The target is NAD kinase (nadK) from Syntrophomonas wolfei subsp. wolfei.

Target sequence: MKIILVNNRFKENTEKKAQEIAGQLSALNVEVIIDNGLDEPYAGTVDFIMVLGGDGTMLRAARRYGQRAIPVLGVNMGTVGFLSNIEINELAEYLPLILREEYSLEARMMLEVAVFQQQSLLTRVFCLNELLLRSNSPRMLSFALEISGQKLEPYRGDGLIVSTTTGSTAYSLSAGGPIADPQLDAFIVTPVASHIINKRPLVVSPEREISLHLLEEREAIIGIDGQIKMDFGAENRVLIKRAPHPLLMVNLKAKPFFTSIDRSLQRQ

Starting antibody Fv, numbered sequentially along each chain: VH: QVQLVESGGGVVQPGRSLRLSCTASGFTFSNYGVHWVRQAPGKGLEWVAAISYEGSNKYYAESVKGRFTISRDNSKNILFLQMDSLRLEDTAVYYCAKDHLWFGRSSYGMDVWGQGTLVTFSS VL: DIQMTQSPSSVSASVGDRVTITCRASQSISSWLAWYQQKPGKAPKLLIYAARSLQSGVPSRFSGSGSGSDFTLTISSLQPEDFATYYCQQANSYPLTFGGGTKVEHK

A model of the two together, with the target as the first chain:
């Protein structure tokens, strides 16, 4: 059995804990690849991915490995999040179940984001939470949103969020978007500080294609999962589709989504 | 360089058929909707037909509906207009034009145009 | 079909003049209007899309305004190369339709 162990080397004690867990797994004849974010993603065949940390570490793992159909387990290191299943102090209890593959999987939709410069593909990335288009100056953006070739009235404001249902509790929520059940496949399109009074959040079929571009020369930014940032201008366009493969999240411990929302909202 | 070149115009008899072609280069043809627009001598512009980027949606002006067929071959970067049951009022220069909107089934306007091909009649 | 009424049908102007051309749609087309310039024997050239967005390579003396059903193309200071015919076109819904054109010619 070969496992990727994903951690964030810049978080205090996560590197030490990752080495400790790797040692425990090696003692059980499990081959361990450590991904701390510094090297290229491991390209070889693996059976399982274990993420040590919070939602941010899970987002990086999803971008790196989410299209490879590998089970991914979120292990919380003390910070409350939406994407972990078990706590670090429970890992020893669940490890036999992991090794025997006695767990269920929950599919989480991902976005495929293709960014173009004029007509040439500049980059393609996958993300779990959202794409953000926002102004990078005091001036508002004027931009077009298209859903499967259907043009909406032009947007004016600070920007737009296109999120998954998993991302509905992230930046989309702060911008006024709905909380969505992450078991649903959908796009959630949430304006950011819109000056157009009738621009409301939209919930859109995952079969749609979403495209964005600026209608005026402005300095803008595309953000991916709050972790990747790209300059965006009038010569750029972005195309967003449902990714070919969902993230396969491991479920070892029941964690009812709707009960978790109430607790998380109280803490905000 | 982005370019569209029409061909297939000429002199025909009323009631006959003609097929126009438009060859695209310098851009990813399959990303864009494309149009035919005509202009009779000394007259204004008249939109004729459009086809979506993947070819699944086709639209026609009422004046040509049932007589003209738009199609595209994305593997060869060619747009076609099959014109059947031609009438004297179809006399025009025919332009092909690329829509500004990529991956679109609607239109923002036509940002690249060909030089046009003339269709006229003999009796 | 959405009718596009363009006025005036022609305008006589001198270099340096401010020229204003109007276009009215028979029903609301939101902001989905394009403006084109055409010179004799040439294909049309896109100037403005989405009512006011300037196409790449078009001089800043051209501007568009309006929404709903009433739209304006303005040339702030006419240049010799601007003598041409101008067309508006609604891009809101198929079938697409053009205005009748406005010829801008030497005084």
């Amino acid at each position: 059995m070969k496992i990727i162990l994903v951690n964030n080397r810049f978080k205090e004690n996560t590197e030490k804990k990752a080495q400790e867990i790797a040692g425990q797994l090696s003692a059980l004849n499990v081959e361990v690849i450590i991904d701390n974010g510094l090297d290229e993603p491991y390209a070889g065949t693996v059976d399982f991915i274990m993420v040590l940390g919070g939602d941010g570490t899970m987002l990086r793992a999803a971008r790196r490995y989410g299209q490879r159909a590998i089970p991914v387990l979120g292990v919380n290191m003390g910070t409350v999040g939406f994407l972990s299943n078990i706590e670090i102090n429970e890992l020893a209890e669940y490890l036999p179940l992991i090794l025997r593959e006695e767990y269920s999987l929950e599919a989480r939709m991902m976005l495929e984001v293709a960014v173009f410069q004029q007509q040439s593909l500049l980059t393609r990335v996958f993300c779990l939470n959202e794409l953000l288009l926002r102004s990078n100056s005091p001036r508002m953006l004027s931009f077009a949103l298209e859903i499967s070739g259907q043009k909406l009235e032009p947007y004016r404001g600070d920007g737009l969020i296109v999120s998954t249902t998993t991302g509905s509790t992230a930046y989309s929520l702060s911008a006024g978007g709905p909380i969505a059940d992450p078991q649903l496949d959908a796009f959630i399109v949430t304006p950011v500080a819109s000056h157009i009074i009738n621009k409301r959040p939209l919930v859109v079929s995952p079969e749609r294609e979403i495209s964005l571009h600026l209608l005026e020369e402005r300095e803008a930014i595309i953000g991916i999962d709050g972790q990747i940032k790209m300059d965006f201008g009038a010569e750029n366009r972005v195309l967003i589709k449902r990714a070919p493969h969902p993230l396969l999240m491991v479920n070892l411990k029941a964690k009812p989504f709707f009960t978790s929302i109430d607790r998380s909202l109280q803490r905000q | 360089q982005v370019q569209l070149v029409e061909s297939g115009g000429g002199v025909v008899q009323p009631g006959r058929s003609l097929r126009l072609s438009c060859t695209a280069s310098g851009f990813t043809f399959s990303n864009y909707g494309v149009h035919w627009v005509r202009q009779a001598p000394g007259k204004g512009l008249e939109w004729v037909a459009a086809i979506s980027y993947e070819g699944s949606n086709k639209y026609y002006a009422e004046s040509v509906k049932g007589r003209f067929t738009i199609s595209r071959d994305n593997s060869k970067n060619i747009l076609f207009l099959q014109m059947d049951s031609l009438r004297l009022e179809d006399t025009a220069v025919y332009y092909c034009a690329k829509d500004h909107l990529w991956f679109g089934r609607s239109s923002y306007g036509m940002d690249v145009w060909g030089q046009g091909t003339l269709v006229t009649f003999s009796s | 079909d959405i009718q596009m009424t363009q006025s005036p049908s022609s305008v006589s102007a001198s270099v340096g003049d401010r020229v204003t051309i109007t276009c009215r749609a028979s029903q609301s087309i939101s902001s989905w209007l394009a403006w084109y310039q055409q010179k004799p024997g040439k294909a049309p050239k896109l100037l403005i899309y989405a009512a006011r967005s300037l196409q790449s390579g078009v001089p800043s003396r051209f501007s568009g305004s309006g929404s709903g059903s009433d739209f304006t193309l303005t040339i702030s200071s006419l240049q010799p190369e601007d003598f041409a015919t101008y067309y508006c076109q609604q891009a809101n819904s198929y079938p697409l339709t053009f205005g009748g054109g406005t010829k801008v010619e030497h005084k």

Nothing here is measured: every structure and every effect on binding is a model's prediction.

## Mutant 1

We begin with heavy-chain S106D, in CDR-H3. The starting design cannot be placed reliably on the target, so we can't say what the serine touches. Introducing S106D is predicted to raise binding greatly.

The aspartate rests against target K151, forms a salt bridge with it and hydrogen-bonds to its backbone. Pairing a negative charge with that lysine probably anchors the loop. This becomes our reference.

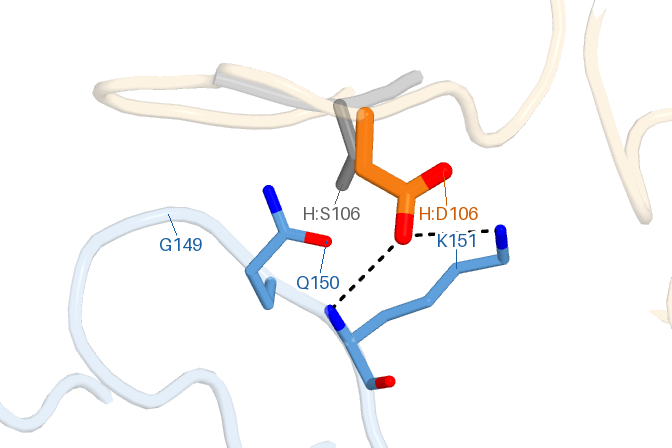
Heavy-chain S106D, with the old side chain in gray, the new one in orange, and target G149, Q150 and K151 in blue. Throughout, dashed lines are the polar contacts of just the one model drawn; the text goes by what most predictions agree on, which may be fewer bonds.

## Mutant 2

Now take heavy-chain N31Q and D106S with light-chain S28G. D106 holds target K151, while the other two, in CDR-H1 and CDR-L1, have no lasting contact. For this variant, predicted affinity falls relative to the reference.

No dependable pose remains. Losing the salt bridge is the likely cause, though the three changes aren't separated.

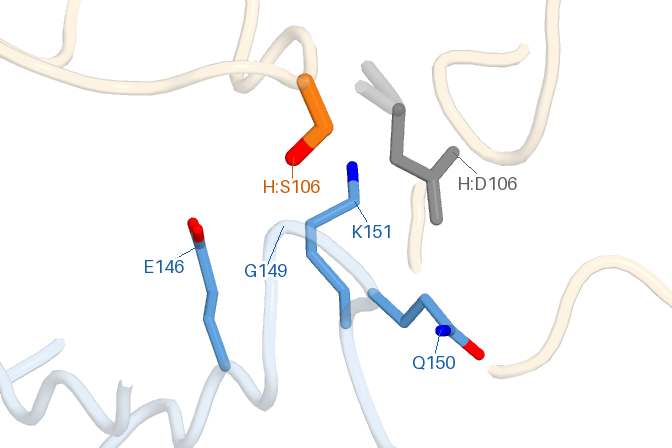
Heavy-chain D106S beside target E146, G149, Q150 and K151.

## Mutant 3

Here heavy-chain D106S and light-chain S28G come with light-chain S31T. So we replace the partner of target K151 again, along with S31, which grazes target E153 and P154. With these in place, the target is expected to be engaged far worse than by the reference.

The antibody has no clear placement. The missing aspartate is again a suspect, and we can't tell what the threonine adds.

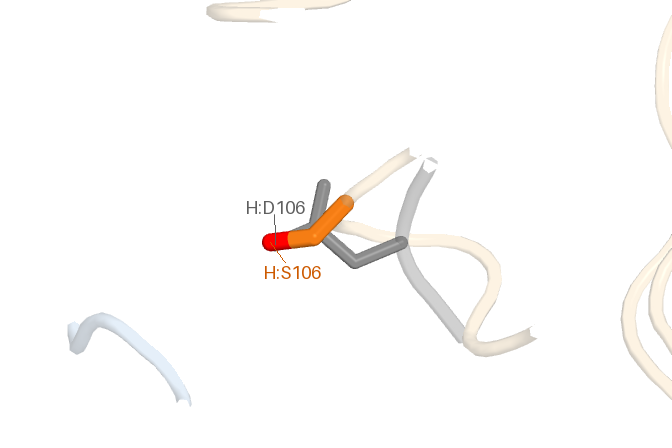
Heavy-chain D106S, with the reference laid onto the mutant's pose.

## Mutant 4

Next, heavy-chain D106S is paired with light-chain S30R. The old residues bond to target K151 and E153, respectively. Introducing the pair is predicted to lower binding sharply.

You might expect arginine to suit a nearby glutamate, but no convincing pose emerges. Apparently it can't stand in for the lost salt bridge.

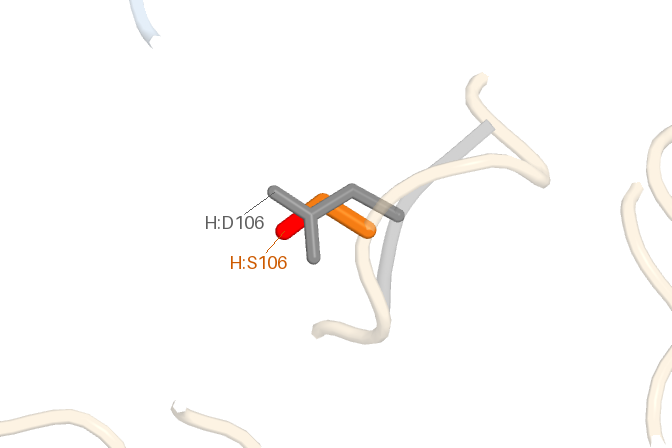
Heavy-chain D106S, with the reference superimposed on the new pose.

## Mutant 5

This one combines heavy-chain D106S and S107N with light-chain S28G. Both heavy-chain residues hold target K151, S107 through its own backbone, while S28 has no steady partner. For this variant, computed affinity drops far below the reference.

The placement is too uncertain to read contacts from, plausibly because the grip on that lysine is disturbed.

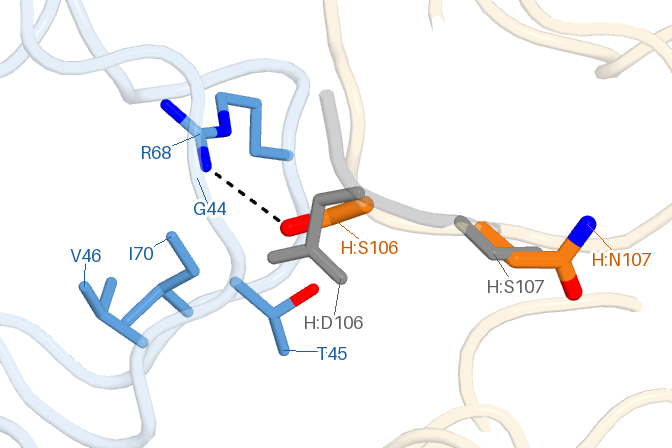
Heavy-chain D106S and S107N, with the reference overlaid on the new pose and target G44, T45, V46, R68 and I70 drawn.

## Mutant 6

Consider heavy-chain Y32F and G55A with light-chain S53T. Y32 brushes target Q119, G55 in CDR-H2 has no lasting contact, and S53 in CDR-L2 hydrogen-bonds to the backbone of target L215. With these changes, the model has the target engaged better than by the reference.

Threonine keeps that bond and also packs against L215, as its extra methyl group might suggest. The other two positions behave as before. Elsewhere, heavy-chain Y53 gains a hydrogen bond to target E209, heavy-chain W102 leaves target S211 and L239, and light-chain W32 loses its packing on target L152. We can't credit any one change, and all three enter the reference.

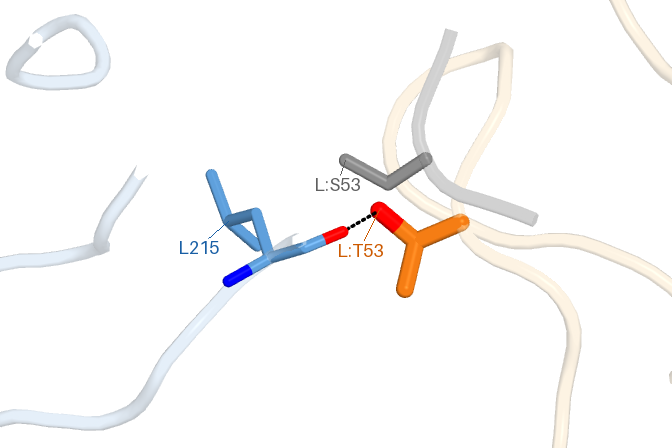
Light-chain S53T next to target L215.

## Mutant 7

Now we have heavy-chain W102Q with light-chain W32Y and T53K. W102 lies against target F116, Q118, Q119 and R237, W32 against target K151 and P154, and T53 holds target L215. Introducing these changes is expected to weaken binding greatly.

There is no trustworthy pose. Shrinking two tryptophans probably gives up broad packing surfaces, although the lysine may share the blame.

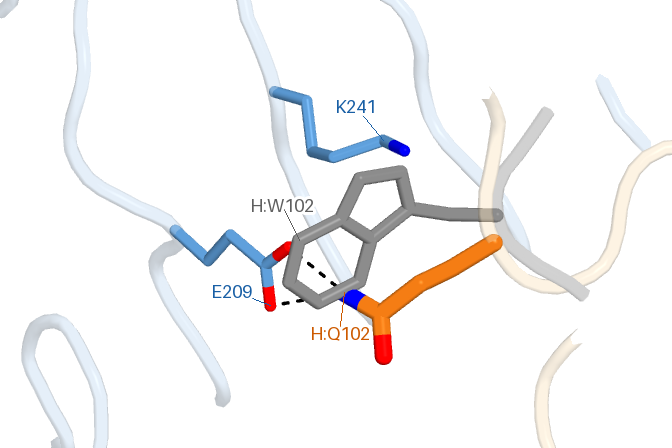
Heavy-chain W102Q with target E209 and K241, the reference laid onto the new pose.

## Mutant 8

Within CDR-H3, we try heavy-chain F103H and D106T. F103 leans on target L239, and D106 now contacts target G149 and Q150 as well as K151. For this variant, predicted affinity falls steeply from the reference.

The model finds no settled arrangement. Threonine can't make the salt bridge, and histidine is a more polar partner for leucine, so either could be responsible.

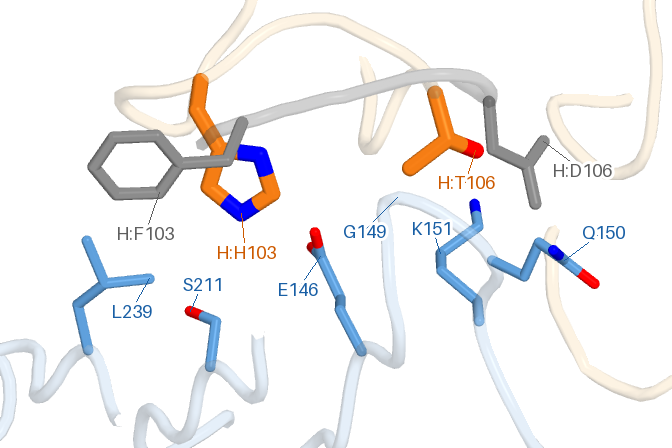
Heavy-chain F103H and D106T among target E146, G149, Q150, K151, S211 and L239.

## Mutant 9

Next come heavy-chain V34M, G104S and D106S with light-chain S28G. G104 just reaches target G149, D106 bridges to target K151, and V34 and S28 make no steady contact. With all four in place, the target is predicted to be engaged better than by the reference.

The pose shifts. S104 hydrogen-bonds to target E146, and S106 packs against and hydrogen-bonds to target K151, while M34 and G28 stay uninvolved. Heavy-chain W102 gains hydrogen bonds to target R237 and the backbone of target Q118, and heavy-chain L101 trades packing on target E146 for R237. Heavy-chain Y53 and H100 lose their bonds to target E209 and R237, respectively.

So the salt bridge is dispensable in this setting. Perhaps S104 supplies another anchor, though it isn't tested alone. We carry all four changes into the reference.

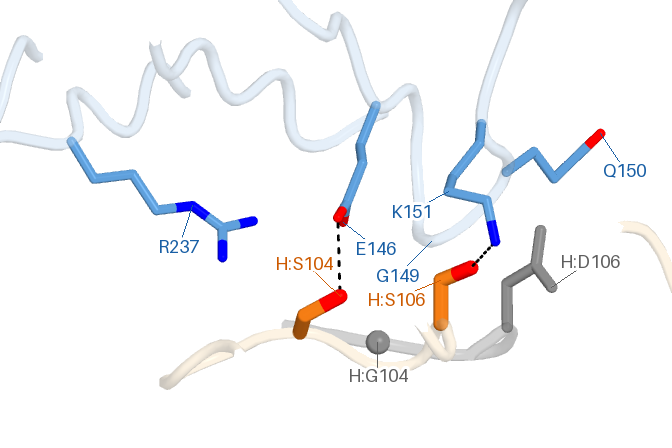
Heavy-chain G104S and D106S with target E146, G149, Q150, K151 and R237.

## Mutant 10

We turn to heavy-chain E54R and A55G, at CDR-H2 positions with no lasting target contact. Introducing them is predicted to lower binding a great deal.

Neither new residue takes hold of the target. Heavy-chain W102 and S106 lose their hydrogen bonds to target Q118 and K151. That may outweigh new packing on target F116 and S148, and relief of the like-charge pairing of light-chain R52 with target R156. The effect seems indirect.

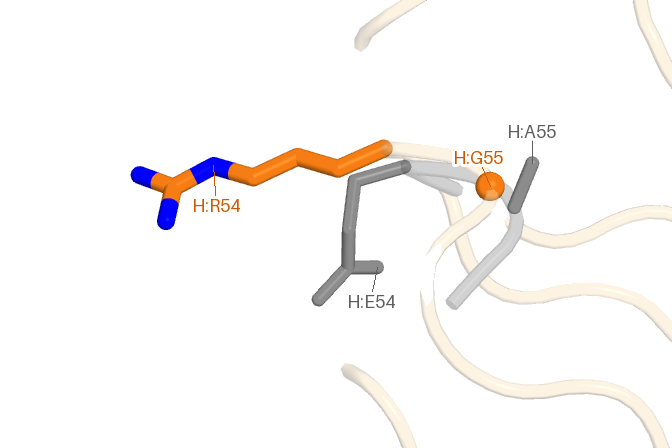
A close view of heavy-chain E54R and A55G.

## Mutant 11

Here is a single change, heavy-chain S104W, at the serine that hydrogen-bonds to target E146. For this variant, modelled affinity falls far below the reference.

No reliable pose is found. Tryptophan removes the hydroxyl and adds a bulky ring, and since both glycine and serine allow a defined pose, space here is probably tight.

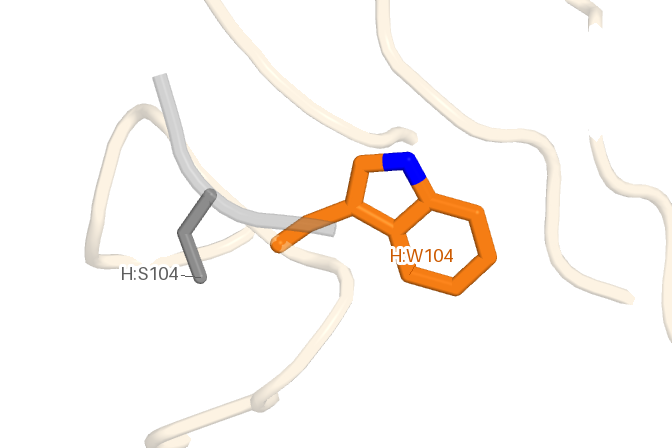
Heavy-chain S104W, with the reference overlaid on the mutant's pose.

## Mutant 12

Now take heavy-chain A55G and light-chain G28R. Neither old residue is in steady touch with the target. With these in place, the target is expected to be engaged far worse than by the reference.

The placement becomes uncertain, and the contacts don't explain why.

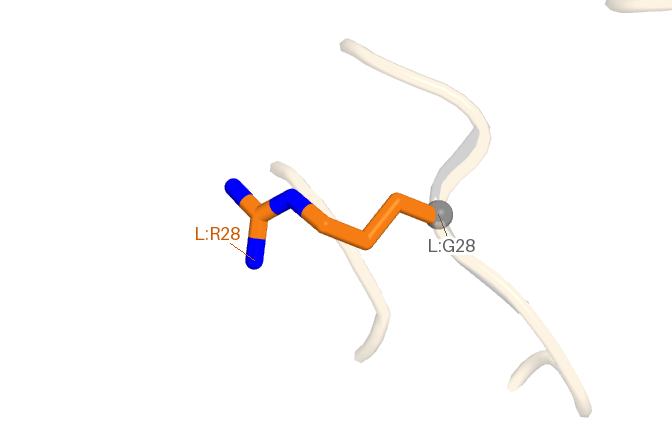
Light-chain G28R, with the reference superimposed on the new pose.

## Mutant 13

This mutant carries heavy-chain E54R and L101I with light-chain S93D, in CDR-L3. Only L101 has steady contacts, against target H213 and R237. Introducing the three is predicted to reduce binding greatly.

Isoleucine keeps H213 but loses R237, perhaps because it branches closer to the backbone. R54 and D93 find no partner. Light-chain S31 comes off target P154, while heavy-chain W102 and R105 gain contacts with target F116 and S148. E54R also appears in mutant 10, so we can't blame isoleucine alone.

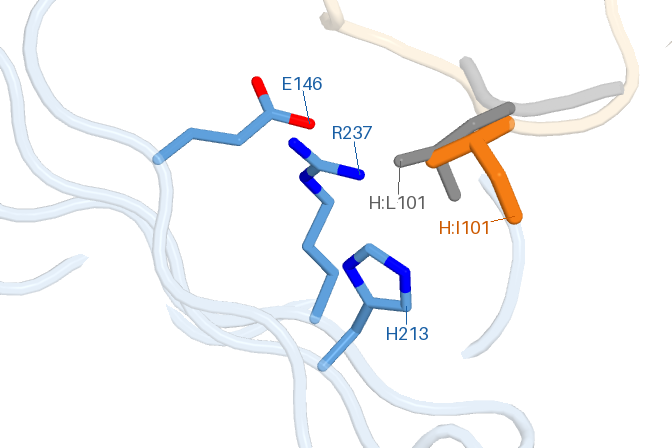
Heavy-chain L101I near target E146, H213 and R237.

## Mutant 14

Back in CDR-H2, we have heavy-chain A55G and S56R, neither at a steady contact. For this variant, computed affinity falls relative to the reference.

The new residues have no lasting partners either, so contacts offer no explanation. Every mutant with A55G loses ground, which could reflect a looser loop, but that change never comes alone.

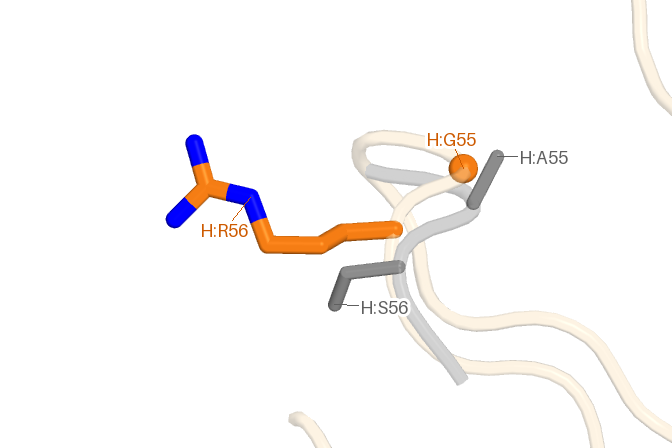
A close view of heavy-chain A55G and S56R.

## What the predictions favor

The best design overall is mutant 9: VH: QVQLVESGGGVVQPGRSLRLSCTASGFTFSNFGMHWVRQAPGKGLEWVAAISYEASNKYYAESVKGRFTISRDNSKNILFLQMDSLRLEDTAVYYCAKDHLWFSRSSYGMDVWGQGTLVTFSS VL: DIQMTQSPSSVSASVGDRVTITCRASQGISSWLAWYQQKPGKAPKLLIYAARTLQSGVPSRFSGSGSGSDFTLTISSLQPEDFATYYCQQANSYPLTFGGGTKVEHK

It carries heavy-chain Y32F, V34M, G55A and G104S and light-chain S28G and S53T, with heavy-chain 106 back at serine. It is predicted to bind far better than the start, with moderate confidence in the interface.

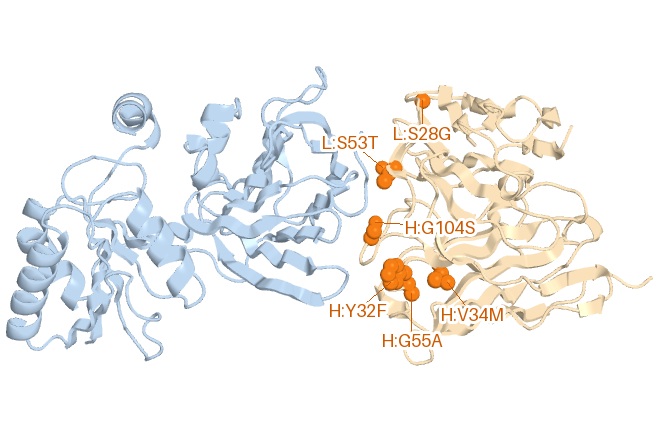
The whole final complex, target in pale blue and binder in pale orange, with side chains that differ from the start as orange spheres.

So what does this target want? The predictions favor an interface carried by heavy-chain CDR-H3. L101 packs on target H213 and R237, the broad ring of W102 on target Q118, Q119 and R237, and F103 on target F116. Heavy-chain S104 and Y108 offer hydroxyls to target E146, and heavy-chain R105 pairs its charge with target E209. Target K151 wants a polar partner at heavy-chain 106: aspartate in the earlier setting, or serine in the design that includes S104.

The light chain supports this with W32 across target K151, L152 and P154, and T53 bonded to the backbone of target L215.

The predictions argue most directly against bulk at heavy-chain 104. Less certainly, because the changes come in groups, they disfavor replacing heavy-chain L101, W102 or F103 or light-chain W32, restoring glycine at heavy-chain 55, and adding arginine to CDR-H2 or CDR-L1.